Lecture notes: a nanobody on the surface of a Rieske protein

The surface covered by this binder is a mix of greasy and acidic ground, formed by strands and the loops beside them. Isoleucine, valine and proline side chains offer nonpolar patches, and glutamate and aspartate add negative charge. The target is a Rieske (2Fe-2S) protein from Flavobacteriaceae, and the sequence used may be only one domain of it. Rieske proteins carry an iron-sulfur cluster and commonly serve in electron transfer. The binder is a nanobody, a single antibody domain that makes contact mainly through three loops, CDR1, CDR2 and CDR3. All structures and binding outcomes below are computed, and none has been measured.

Target sequence: MNFRFQLNLNLPEYNDLQFPGNSYATYNHGVRGVVIYNINNQQYAAFELSDPNHPPSSCSGMTVNGVIASCGCDDNEYNVITGELVDGEGEYTMQPYRVQRSGDLLEVFN
Starting binder sequence: DVQLVESGGGLVQPGGSLRLSCAASESITRKNVMAWYRQGPGEQRELVAVIVNERFQVYADSVKGRFTISRDNAKNMVYLLMSNLRPEDTAVYYCNRRPPGPWGQGTQVTVSS

Here is the predicted structure of the unmutated complex.
């Protein structure tokens, strides 16, 4: 299954991803959205926003505040850098996506 | 806002070691991502090291193999162990969370050659 999209970091909506420590969430891609985190302008993390420990539903798309993704269905919270559960209960970590940066273009894919 | 106080800086010869400490005014938990930054004379502040947890740390290329970031959540402390120091490591060092809150005063490290 091919999953691929690009973000132009010069556009105002995406400009925060030029700065290490910032995240950006989009709900136009993935199962319930994708969060992208800038580690150091060379390394990025990207994860699926569908709670990996909850069946997909209207509340299972997670919202992002800083480095924490939170499920609307329960108390599950995840770190968006590693995808690991940091509060709540569950066996699974967030589904990762790959990220490549070329100049001011960021490409996210599986 | 978490207030962060850096300490442990000083004057050291090339090849020497220092351990920097960062004391936080509020609890640091596994939900907090912590980092060390530095700013040399006439330079912009740059990221030195990031710690998410015991299994995930990221270092700037210039310090890999020489610096170790660690944290002690029970004591609300973040540390930077610097070894094999070089003159280019001279800077004011700051800790912060990610995304960053207000910057503290930092701690000066001077590596004299």
């Amino acid at each position: 299954m091919n999953f691929r999209f690009q973000l132009n970091l010069n556009l105002p909506e995406y400009n925060d991803l030029q700065f290490p420590g910032n995240s950006y969430a989009t709900y136009n891609h993935g199962v319930r959205g994708v969060v992208i985190y800038n580690i150091n302008n060379q390394q990025y993390a990207a994860f699926e926003l569908s709670d990996p420990n909850h069946p997909p539903s209207s509340c299972s798309g997670m919202t992002v505040n800083g480095v924490i993704a939170s499920c609307g269905c329960d108390d599950n919270e995840y770190n968006v850098i590693t995808g690991e559960l940091v509060d709540g209960e569950g066996e699974y970590t967030m589904q990762p996506y790959r990220v490549q940066r070329s100049g001011d273009l960021l490409e996210v894919f599986n | 806002d978490v207030q962060l106080v850096e300490s442990g800086g000083g004057l050291v010869q090339p090849g020497g070691s220092l351990r920097l400490s960062c004391a936080a005014s509020e609890s640091i938990t596994r939900k907090n991502v912590m980092a060390w930054y530095r700013q040399g004379p006439g330079e912009q502040r740059e990221l030195v090291a990031v710690i998410v947890n015991e299994r995930f740390q990221v270092y700037a290329d210039s310090v890999k193999g020489r610096f170790t970031i660690s944290r002690d959540n029970a004591k609300n402390m973040v540390y930077l162990l610097m070894s094999n120091l070089r003159p280019e490591d001279t800077a004011v060092y700051y800790c912060n969370r990610r995304p960053p809150g207000p910057w503290g005063q930092g701690t000066q490290v001077t590596v004299s050659s």

Residues are numbered sequentially along each chain, not by an antibody scheme. In the starting model, CDR1 of the binder places R30 against target V86, with a hydrogen bond to that residue's backbone. Binder K31 forms salt bridges with target E77 and D87, and binder V33 sits against target V67 and I81. From CDR2, binder V52 and F56 cover target I81 and T82, N53 hydrogen-bonds to target E84, R55 forms a salt bridge with the same glutamate, and V58 rests on target I39. Each trial below is compared with the parent sequence, meaning the best design so far.

Trial 1. The mutation V52F, in CDR2, scores below the parent sequence, which is kept. In the parent, V52 packs against target I81 and T82. The model finds no reliable placement for F52, so its contacts cannot be read. A likely reason is size: the phenylalanine ring is much bulkier than valine and may not fit the same space.

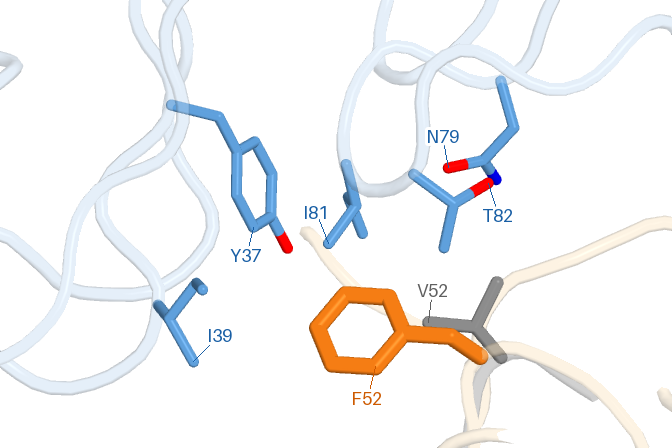
Close-up of V52F laid onto the earlier design's pose, with the old side chain in gray, the new one in orange and target residues Y37, I39, N79, I81 and T82 in blue. The close-ups each come from a single predicted structure, whose polar contacts are dashed; the text goes by what most predictions agree on, which may be fewer bonds.

Trial 2. With I28L, in CDR1, the design is more likely to bind, by the model, and L28 is carried forward into the parent sequence. Neither I28 nor L28 holds a steady contact with the target. The two side chains are also close in size and greasiness, so the contacts leave this predicted gain unexplained.

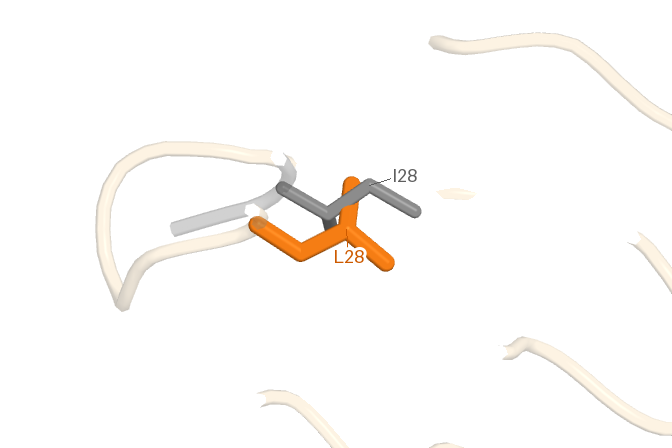
Close-up of I28L, where no target residue is close enough to be drawn.

Trial 3. V58I, in CDR2, is expected to be a weaker binder than the parent sequence, which stays in place. Both V58 and I58 pack on target I39, so the direct contact survives. Elsewhere, binder R98 gains a hydrogen bond to the backbone of target G21, while K31 loses its packing on target I68 and F56 loses its packing on target I39. The extra carbon of isoleucine may be slightly too much for this spot.

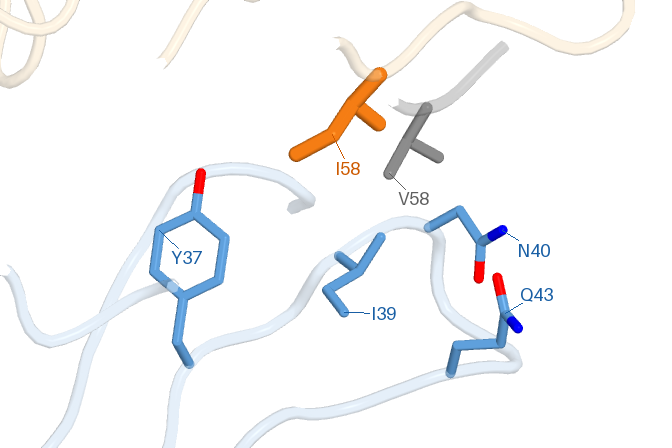
Close-up of V58I, with target residues Y37, I39, N40 and Q43.

Trial 4. N53A, in CDR2, scores far below the parent sequence and is not carried forward. N53 hydrogen-bonds to target E84; for A53 the model offers no dependable position. Alanine's side chain is a lone methyl group that cannot form a hydrogen bond, and losing that polar link to an acidic residue probably contributes.

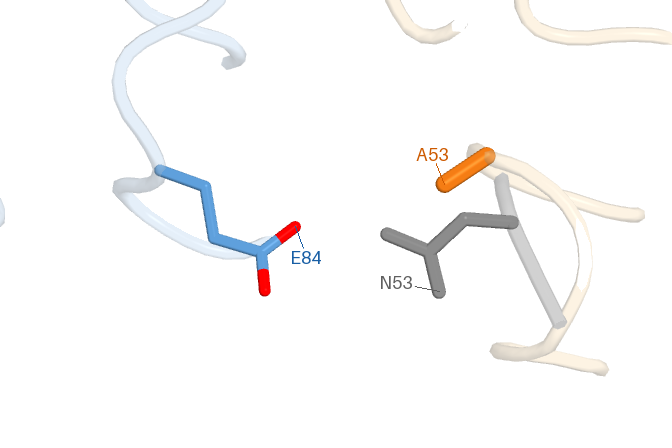
Close-up of N53A laid onto the earlier design's pose, with target residue E84.

Trial 5. V33L, in CDR1, is predicted to impair binding severely, so the parent sequence is unchanged. V33 lies against target V67 and I81, both nonpolar. Leucine is nonpolar too, yet L33 has no trustworthy pose. Since greasiness is preserved, the larger side chain is the more likely problem.

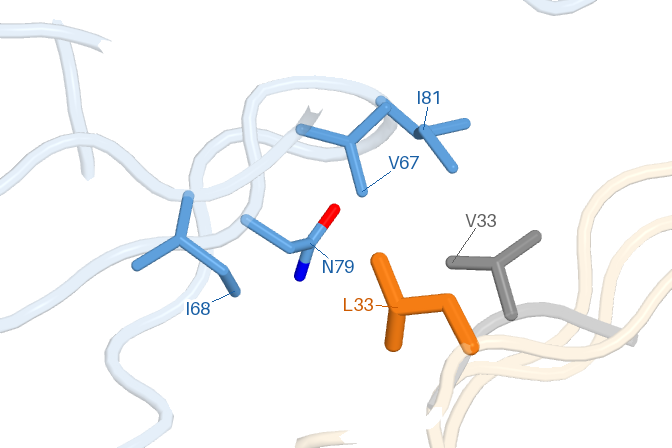
Close-up of V33L, with target residues V67, I68, N79 and I81.

Trial 6. R98Y, in CDR3, is predicted to improve binding by a large margin, and Y98 enters the parent sequence alongside L28. Before the change, R98 hydrogen-bonds to the backbone of target P20. Afterwards, Y98 packs on target P20 and G21 and hydrogen-bonds to the backbone of target I39. The neighboring binder residue P99 also gains packing on target G21, though F56 gives up its contact with target I39. An uncharged side chain with more nonpolar surface probably suits this patch better than a charged one.

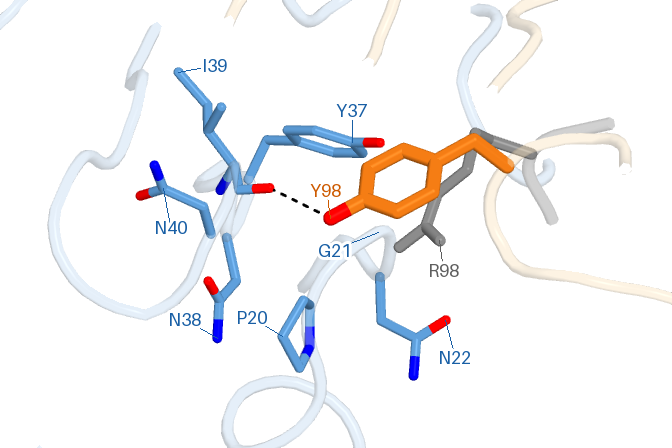
Close-up of R98Y, with target residues P20, G21, N22, Y37, N38, I39 and N40.

Trial 7. V58S, in CDR2, is much less likely to bind, by the model, and the parent sequence remains as it was. V58 packs on target I39, whereas S58 cannot be placed with confidence. Serine is smaller and polar, so it likely makes a poor partner for a nonpolar isoleucine.

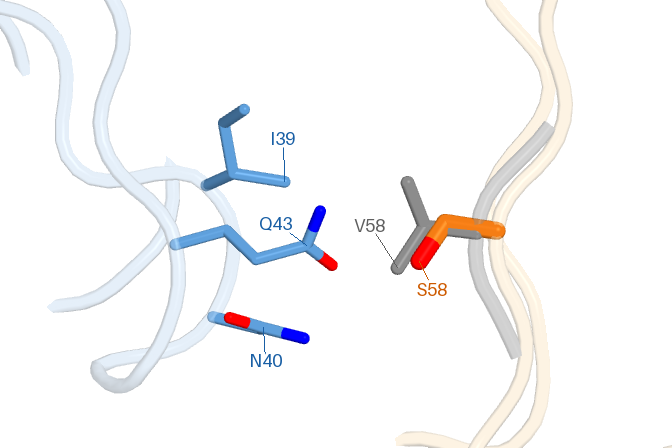
Close-up of V58S laid onto the earlier design's pose, with target residues I39, N40 and Q43.

Trial 8. For R30F, in CDR1, the outcome is a large predicted loss, and R30 is retained. R30 both packs on target V86 and hydrogen-bonds to its backbone. The pose of F30 is too uncertain to interpret. Phenylalanine could still offer nonpolar surface, but its side chain cannot make the hydrogen bond, which may be what this position misses.

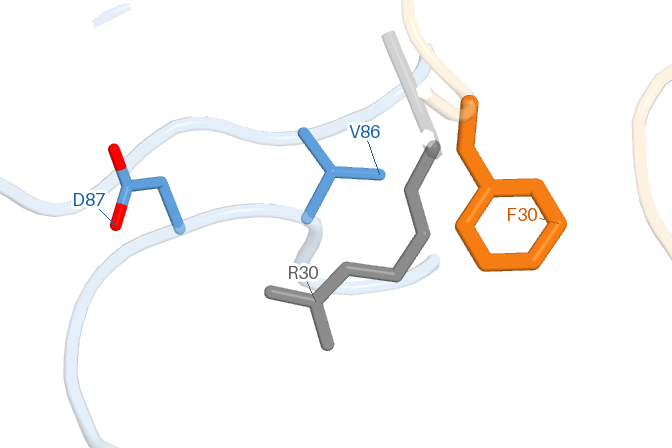
Close-up of R30F laid onto the earlier design's pose, with target residues V86 and D87.

Trial 9. N53Y, in CDR2, is expected to be a far weaker binder than the parent sequence, which is kept. N53 again starts with its hydrogen bond to target E84, and Y53 has no settled position in the model. Tyrosine can form hydrogen bonds, so polarity alone does not account for the loss; its much larger side chain may be at fault.

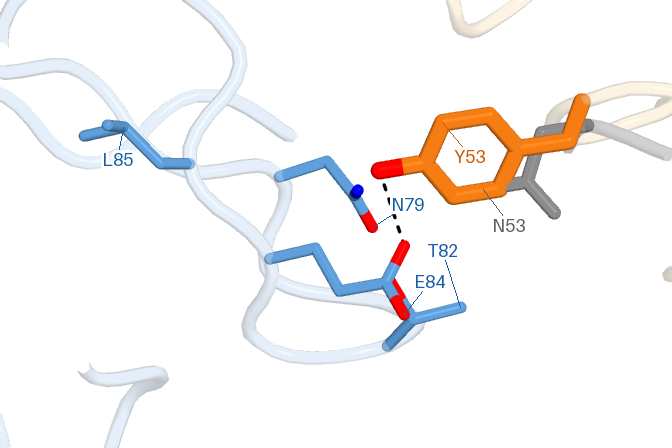
Close-up of N53Y, with target residues N79, T82, E84 and L85.

Trial 10. V58L, in CDR2, scores far below the parent sequence and is dropped. The listed contact does not change, as V58 and L58 both pack on target I39. That contact therefore cannot explain the result. Leucine's greater size and different branching may disturb the fit in a way the contacts do not show.

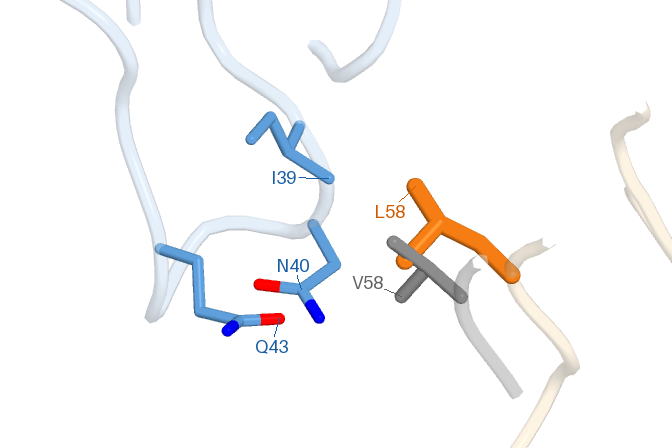
Close-up of V58L, with target residues I39, N40 and Q43.

Trial 11. Y98K, in CDR3, is predicted to impair binding heavily, leaving Y98 in the parent sequence. Y98 packs on target P20 and G21 and hydrogen-bonds to the backbone of target I39. No firm pose emerges for K98. Lysine puts a positive charge where the parent has an uncharged ring, and this mostly nonpolar patch probably gives that charge little in return.

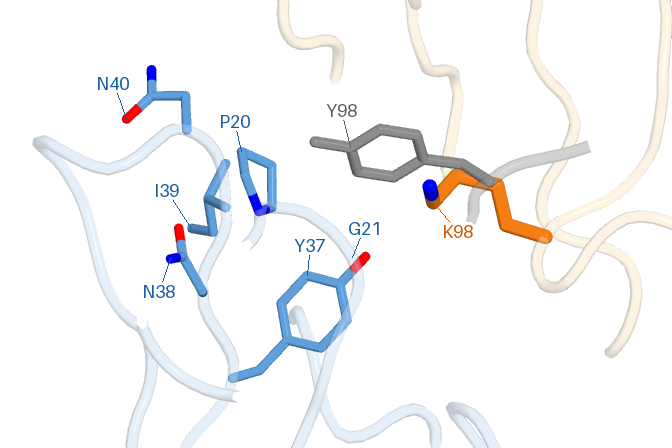
Close-up of Y98K, with target residues P20, G21, Y37, N38, I39 and N40.

Trial 12. R30M, in CDR1, is less likely to bind than the parent sequence, by the model, and is not adopted. M30 keeps the packing on target V86 but loses the hydrogen bond to that residue's backbone. Methionine is flexible and nonpolar, so the missing polar link is a plausible reason for the loss.

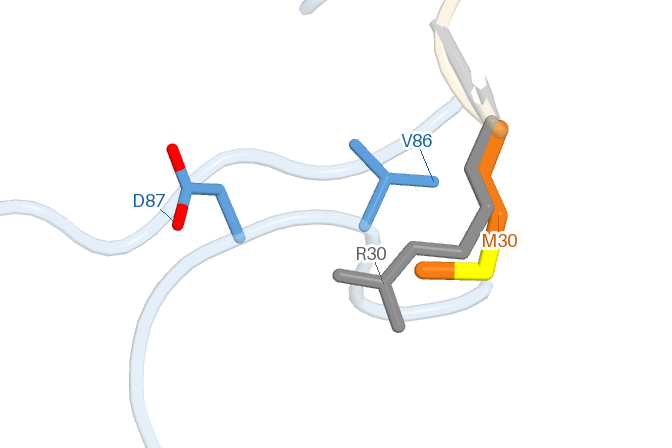
Close-up of R30M, with target residues V86 and D87.

Trial 13. R55K, in CDR2, brings a predicted loss, and the parent sequence stands. R55 forms a salt bridge with target E84, while K55 holds no steady contact with the target. Lysine is also positively charged, so charge alone does not seem to be enough here; the shape of arginine's larger charged group may matter.

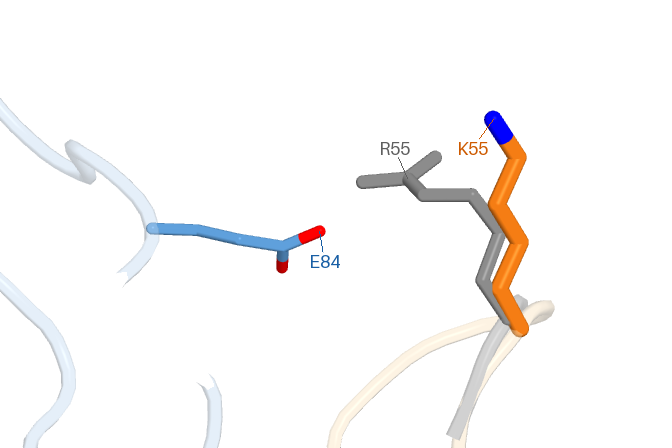
Close-up of R55K, with target residue E84.

Trial 14. N53W, in CDR2, scores far below the parent sequence, so N53 stays. The hydrogen bond from N53 to target E84 is the contact at stake, and W53 has no pose worth reading. Tryptophan is the largest of the standard side chains, and its bulk is the likely difficulty.

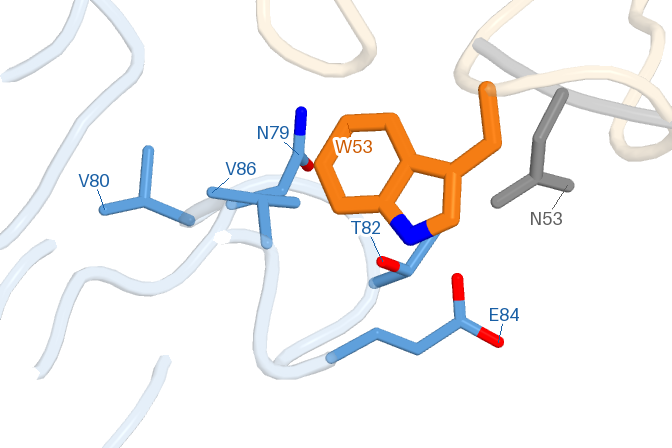
Close-up of N53W laid onto the earlier design's pose, with target residues N79, V80, T82, E84 and V86.

Trial 15. P99N, in CDR3, is expected to be a much weaker binder, and the parent sequence does not change. P99 packs on target G21; N99 makes only marginal contact with target G21 and G66. Nearby, Y98 gains a hydrogen bond to the backbone of target G21 but no longer packs on target P20, and K31 loses its contact with target I68. Replacing a nonpolar side chain with a polar one probably weakens the packing here.

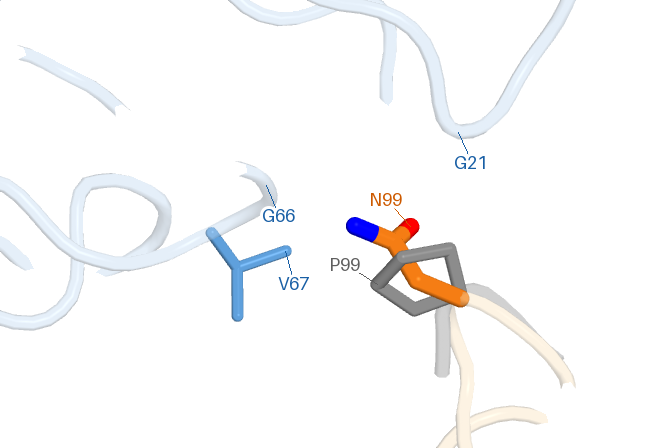
Close-up of P99N, with the old binder laid onto the new pose and target residues G21, G66 and V67.

Trial 16. Y98I, in CDR3, is predicted to improve binding, and I98 replaces Y98 in the parent sequence. Y98 packs on target P20 and G21 and hydrogen-bonds to the backbone of target I39; I98 keeps only the packing on G21. Around it, framework residue L47 comes to pack on target P20, P99 shifts from target G21 to G66, and K31 loses target I68. A smaller, fully nonpolar side chain may suit the patch, although these mixed changes do not settle the cause.

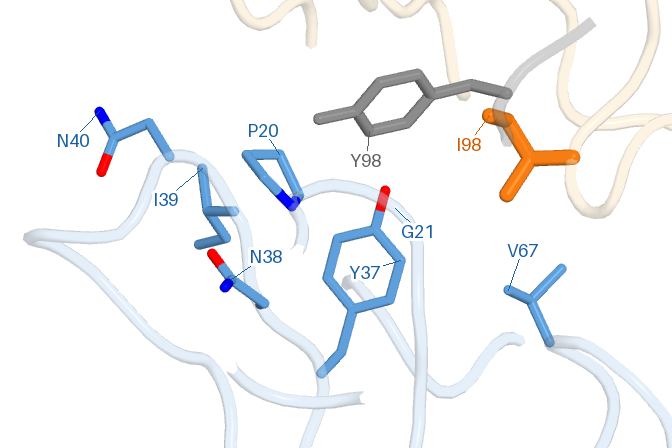
Close-up of Y98I, with target residues P20, G21, Y37, N38, I39, N40 and V67.

The best design overall is the one reached in trial 16. It differs from the start by I28L and by isoleucine in place of R98, and it is predicted to bind far better than the starting sequence.

Final binder sequence: DVQLVESGGGLVQPGGSLRLSCAASESLTRKNVMAWYRQGPGEQRELVAVIVNERFQVYADSVKGRFTISRDNAKNMVYLLMSNLRPEDTAVYYCNRIPPGPWGQGTQVTVSS

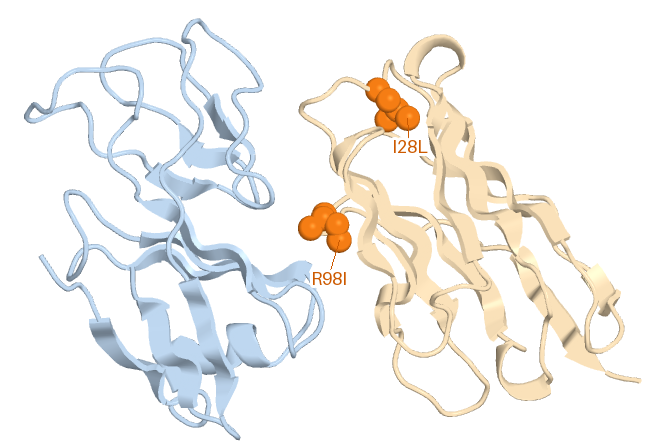
The whole final complex, with the target in pale blue, the binder in pale orange and the side chains that differ from the start shown as orange spheres.

What does this target want from a binder? The predictions favor compact, nonpolar side chains where the binder meets greasy ground. Valine is preferred at 33, 52 and 58 over every replacement tried, and larger side chains lose at all three, as does the small, polar serine at 58. Near the acidic residues, they favor N53 and R55, which both engage target E84. Alanine, tyrosine and tryptophan all fail at 53, and lysine does not replace arginine at 55. R30 is favored for combining packing on target V86 with a hydrogen bond to its backbone; methionine keeps only the packing and still loses. K31 pairs with target E77 and D87 in the final model, so a positive charge looks sensible there, though no trial tests it.

In CDR3, position 98 favors an uncharged side chain with nonpolar surface: tyrosine scores above arginine, isoleucine above tyrosine, and lysine far below tyrosine. Next to it, P99 is favored over the polar asparagine. The gain from L28 is worth keeping but has no explanation in the contacts. The things to avoid are extra bulk at the three valines and at N53, charge at position 98, and the loss of polar partners for target E84 and the backbone of V86.